Designing a minibinder against a putative pre-16S rRNA nuclease

A tyrosine surrounded by glutamates marks one end of this binding site on the putative pre-16S rRNA nuclease of Gloeothece citriformis. The site also takes in a hydrophobic loop, a largely polar helix and the start of the target chain. The binder has 86 residues. None of its versions has been made or tested, so all structures and binding effects are predictions.

Target sequence: MREKIAALGLDVGKKRVGVAGCDGLGLIATGLTTIERTHFIADVEKFKQLVEERDIKVLVVGLPYSMNGTLGSQAKQVQNYATRLAKALQLPLEYVDERLTSYEAEEQLKAQKRFSTYNKGLVDRQAAAIILQQWLDQRRSLRLIELEDNL

Starting binder: HLSKKEAEAMVKALLRKLDRVRKKLEKRAKRKGYSPAIRQYYQQKVKNFKERLQYLLEAFKEGEISPSEFLGLLQAIKDKIEKLGQ

What happens when I38->R replaces an isoleucine in the binder's second helix that rests against target Y103? Predicted binding is improved, and this design becomes the running best. The arginine still lies against Y103 and adds salt bridges to target E106 and E107. Its long stem and charged tip probably suit an aromatic ring with acidic neighbours, despite the nearby positive charge of target K110.

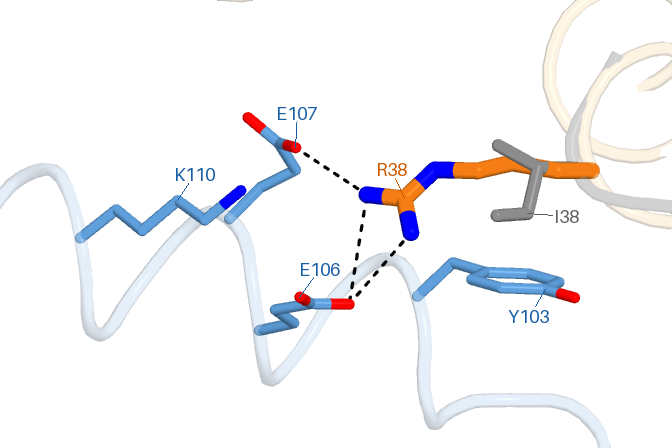
I38->R beside target Y103, E106, E107 and K110, with the old side chain gray, the new one orange and target residues blue. These views use one predicted model apiece and draw its polar contacts as dashes; the description keeps to bonds found in a majority of the models.

How does A37->V/Y42->R fare, given that in this helix A37 grazes target Y103 and Y42 hydrogen-bonds to target E107? Predicted binding is essentially unchanged, so the running best stays. V37 meets Y103 and R42 forms a salt bridge with E107, but binder R38 loses its contacts with Y103 and E106. The gains and losses may cancel.

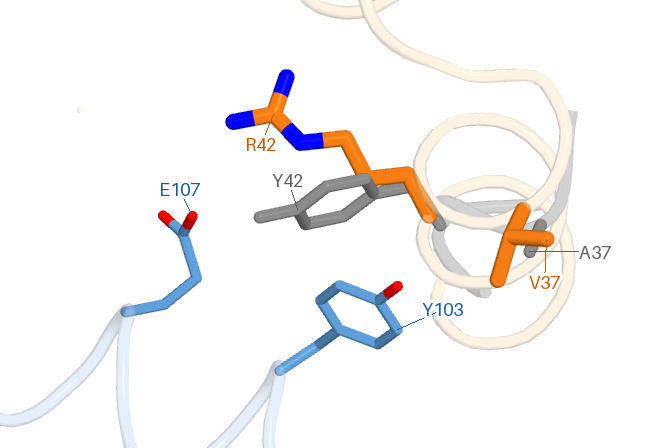
A37->V/Y42->R with target Y103 and E107.

What comes of E58->D/K80->H, which alters a second-helix glutamate paired with target R2 and a third-helix lysine lying against target I28? The calculation slightly favors the pair, and both are carried forward. The shorter D58 hardly reaches R2, while H80 keeps the I28 contact. A ring may suit that hydrophobic spot, but this round cannot separate the mutations.

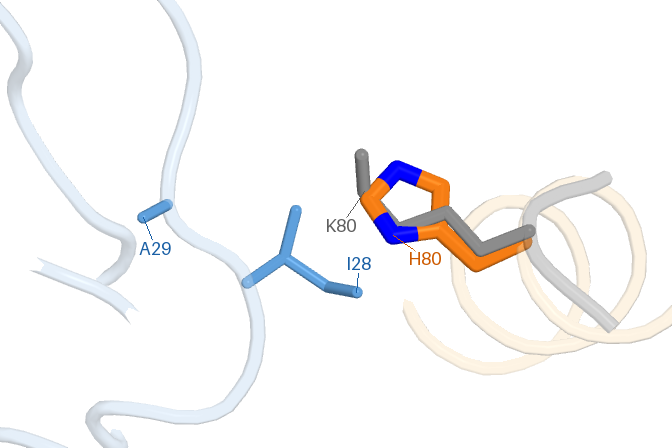
K80->H with target I28 and A29.

And Q43->A/D58->G, where Q43 has no lasting target contact and D58 only brushes target R2? The modelled interaction is about as strong as before, and neither mutation is kept. Both positions remain marginal to the interface, which may explain the tolerance. Elsewhere, target E104 trades bonds with binder Y41 and K45 for bonds with R38 and Y42.

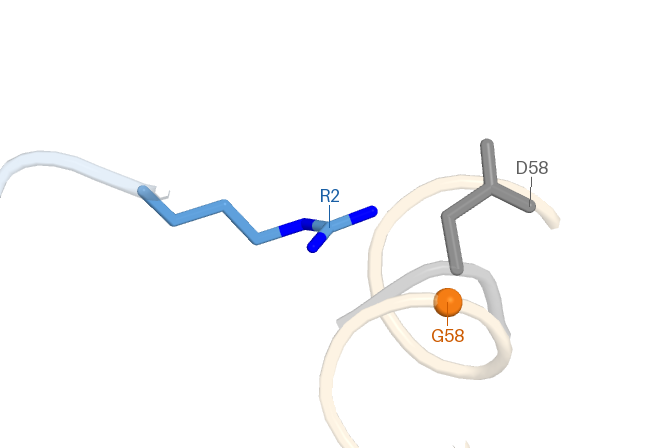
D58->G with target R2.

Binder K45 forms a salt bridge with target E104, while E64, in a binder loop, touches target M1 and holds R2 through a salt bridge and a backbone hydrogen bond. What does K45->R/E64->W do? Predicted affinity is lower, and the pair is dropped. R45 preserves its bridge, whereas W64 lies against M1 and R2 without either polar bond. That loss is the likelier cause, though it is not isolated.

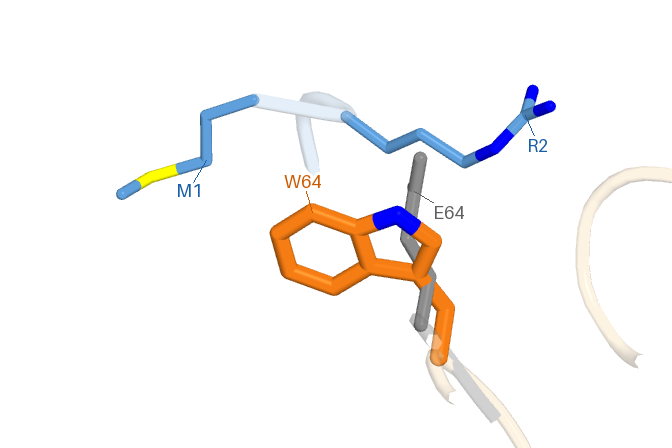
E64->W with target M1 and R2.

Does length matter when E62->D shortens another partner of target R2, late in the second helix? Predicted binding stays about level, and the running best is retained. Aspartate makes the same salt bridge, suggesting that either acid can serve.

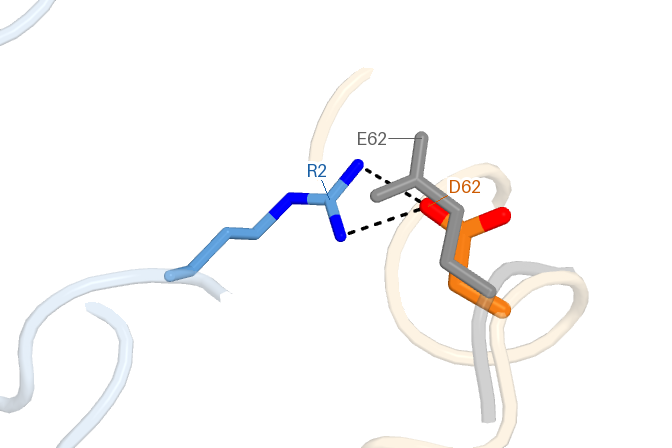
E62->D with target R2.

What about Y41->H, at a second-helix tyrosine that touches target Y103 and E104 and hydrogen-bonds to the latter's side chain and backbone? The calculation has no real preference, so tyrosine stays. Histidine keeps only the Y103 contact. Neighbours may compensate, since binder Y42 now bonds to target E107 and binder K45 settles against E104.

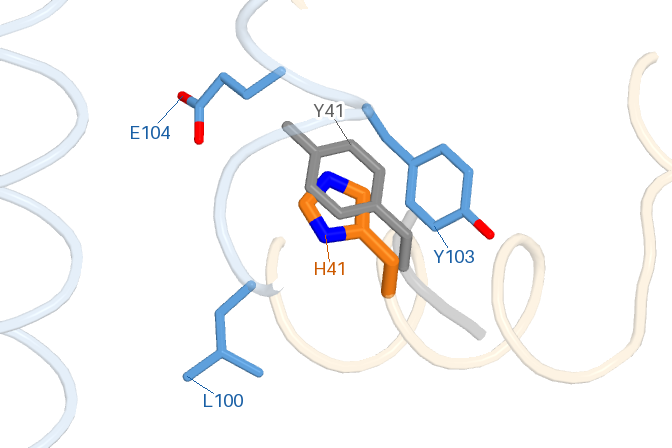
Y41->H with target L100, Y103 and E104.

How does the interface respond to Y42->H/K45->Q, with Y42 now just skimming target E107 and K45 paired with target E104? Predicted affinity hardly moves, and the mutations are set aside. Q45 gives up the salt bridge and grazes target S102, and binder R38 loses its bridge to E107. H42 hydrogen-bonds to E104, perhaps offsetting part of the loss.

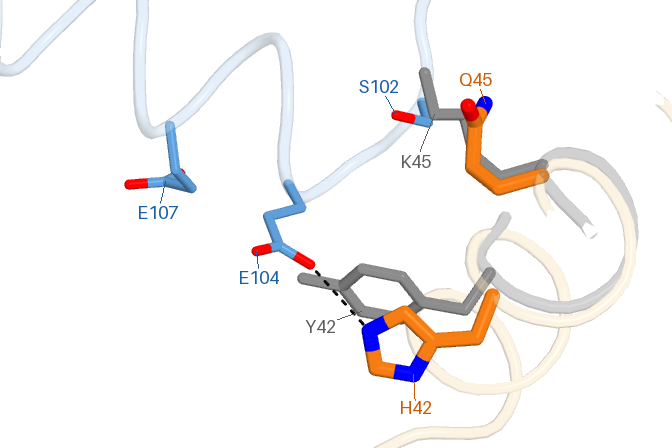
Y42->H/K45->Q with target S102, E104 and E107.

What follows from P36->E/F49->L/K78->R, at positions in the second and third helices that make no persistent contact with the target? The modelled interaction gets slightly stronger, and all three join the running best. The new side chains do not engage the target either, so contacts do not explain the gain.

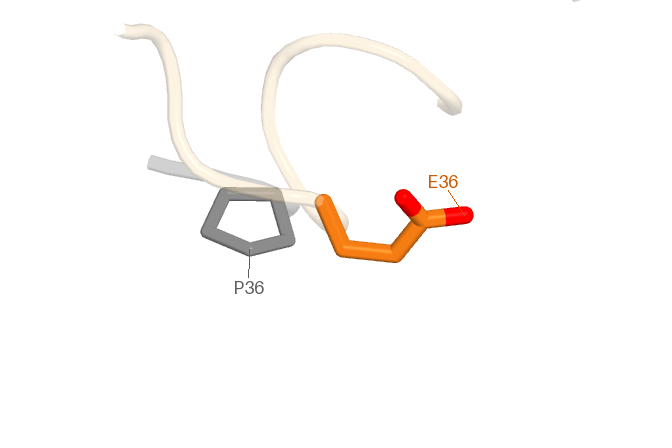
P36->E, with no target residue close enough to be drawn.

Where does A37->E/H80->K lead, with A37 at the fringe of target Y103 and H80 against target I28? The pair is disfavored by the calculation and discarded. E37 remains at the fringe and K80 still meets I28, so the contacts offer little explanation. An added acid near the target's glutamates could be responsible, as could the loss of the histidine ring.

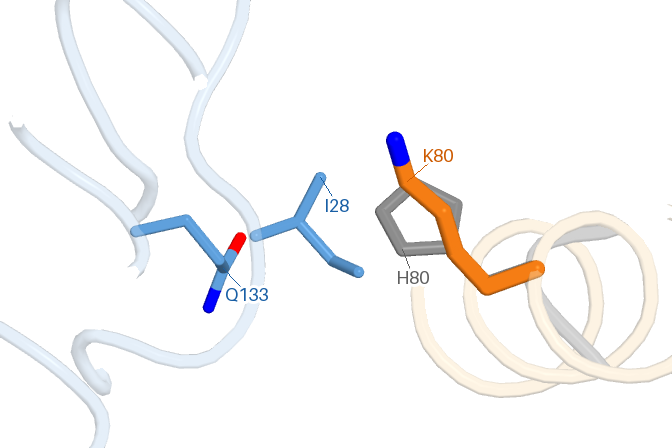
H80->K with target I28 and Q133.

Binder R52, in the second helix, lies against target L27, Q133 and the like-charged R140, and forms a salt bridge with D137. What is the effect of R52->L? Predicted binding is reduced, so arginine stays. Leucine touches L27 and R140 but loses Q133 and D137, and binder Y41 slips off target Y103. Reaching D137 appears to be worth any repulsion from R140.

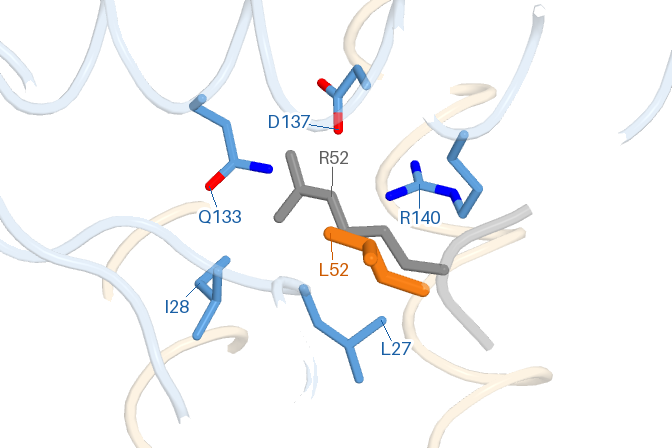
R52->L with target L27, I28, Q133, D137 and R140.

Along the same helix, E51 hydrogen-bonds to target S141 and touches L144, Y55 nestles among target R2, L25, L27 and R140, and A59 sits against R2 and L25. How does E51->Y/Y55->G/A59->E turn out? Predicted affinity is far lower, and the running best stands. The calculation cannot place this binder reliably, so its contacts are unknown. Glycine removes a well-surrounded ring and can loosen a helix, glutamate puts charge beside a leucine, and tyrosine adds bulk at position 51. Any of these could contribute.

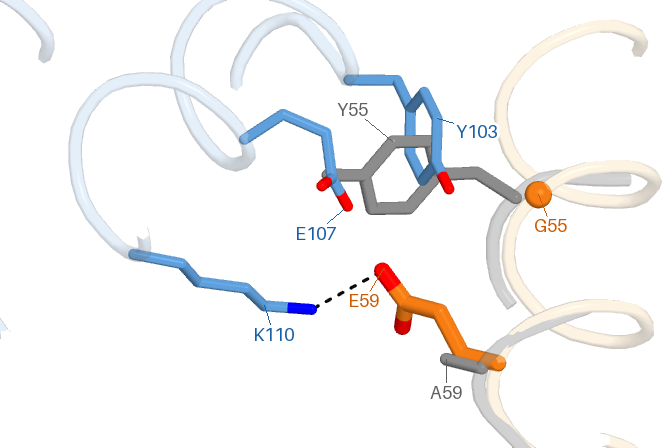
Y55->G/A59->E, with the old binder laid onto the new pose and target Y103, E107 and K110 drawn.

What if R52->N puts a short polar side chain in place of the arginine spanning target L27, Q133, D137 and R140? The modelled interaction probably gets weaker, and the mutation is not adopted. Asparagine touches L27 and hydrogen-bonds to its backbone but, like leucine, makes no bridge to D137. This again suggests a need for length and positive charge.

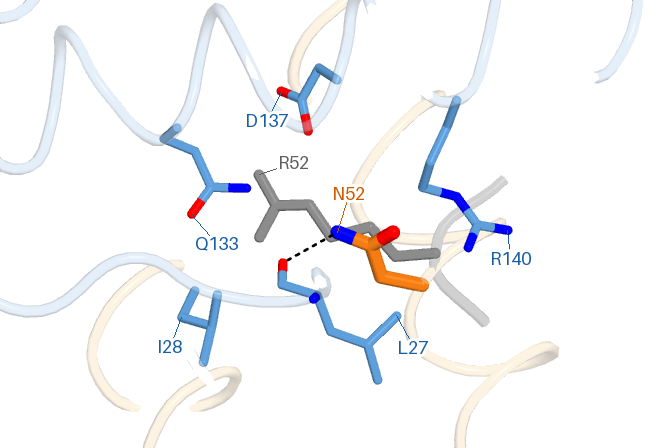
R52->N with target L27, I28, Q133, D137 and R140.

How does E62->D/D79->A compare, shortening the acid paired with target R2 and removing a third-helix acid that has no stable target contact? Predicted binding is slightly improved, and both mutations are kept. D62 holds the salt bridge, and A79 stays out of the interface. Since E62->D alone is neutral in an earlier round, D79->A may supply the gain, though the background differs and the contacts show no reason.

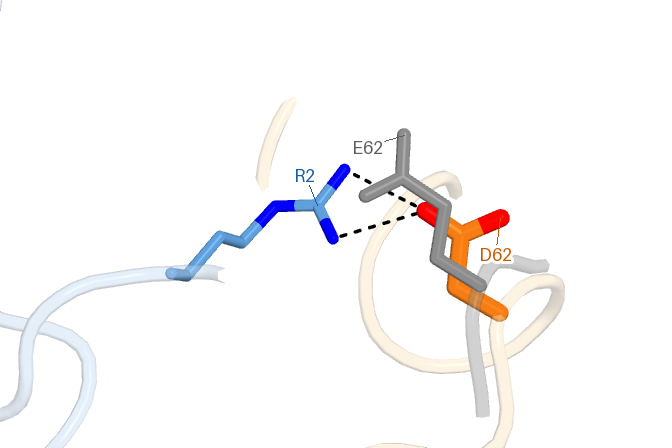
E62->D with target R2.

What results from S3->T/R38->K/Q40->A, where only R38 engages the target, leaning on Y103 and pairing with E107? Predicted binding is about the same, and the running best is unchanged. Lysine keeps the Y103 contact but lacks the bridge and sits near target K110, while T3 and A40 make no regular contact. A long, positive side chain may matter more here than one particular salt bridge.

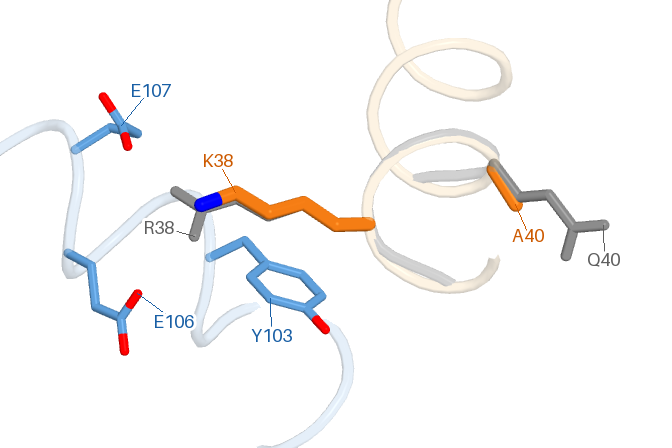
R38->K/Q40->A with target Y103, E106 and E107.

The overall best design carries P36->E/I38->R/F49->L/E58->D/E62->D/K78->R/D79->A/K80->H. Its predicted binding is far better than that of the starting binder, and its interface is modelled with confidence.

Final binder: HLSKKEAEAMVKALLRKLDRVRKKLEKRAKRKGYSEARRQYYQQKVKNLKERLQYLLDAFKDGEISPSEFLGLLQAIRAHIEKLGQ

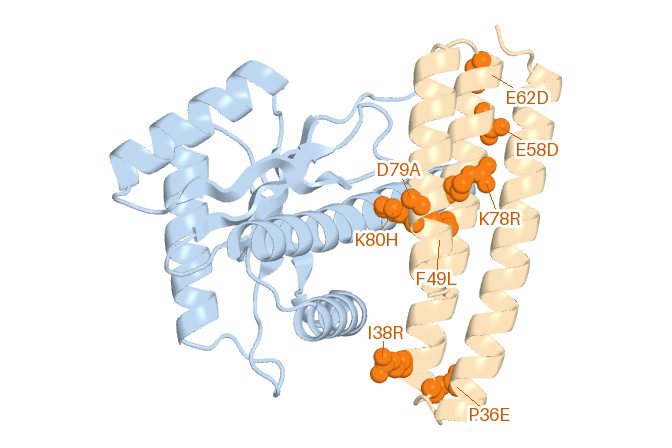
The whole final complex, with the target pale blue, the binder pale orange and side chains that differ from the start as orange spheres.

What, then, does this target want from a binder? The predictions favor a long, positive side chain at binder position 38, beside target Y103 and its glutamates. They also favor arginine at 52, reaching from target L27 to D137. Against the target's hydrophobic loop of L25, L27 and I28, the best model keeps aromatic Y55, small A59 and nonpolar L56, I65, A76 and I77, along with H80. Acids at binder positions 62 and 64 hold target R2, with either length accepted at 62.

The calculations tolerate the replacements tried at binder positions 41, 42 and 58. They disfavor leucine at 52, and probably asparagine too. On the less direct evidence of combined mutations, they also argue against replacing the acid at 64 with tryptophan, pairing glutamate at 37 with lysine at 80 and, above all, stripping the ring from 55 while adding bulk at 51 and charge at 59.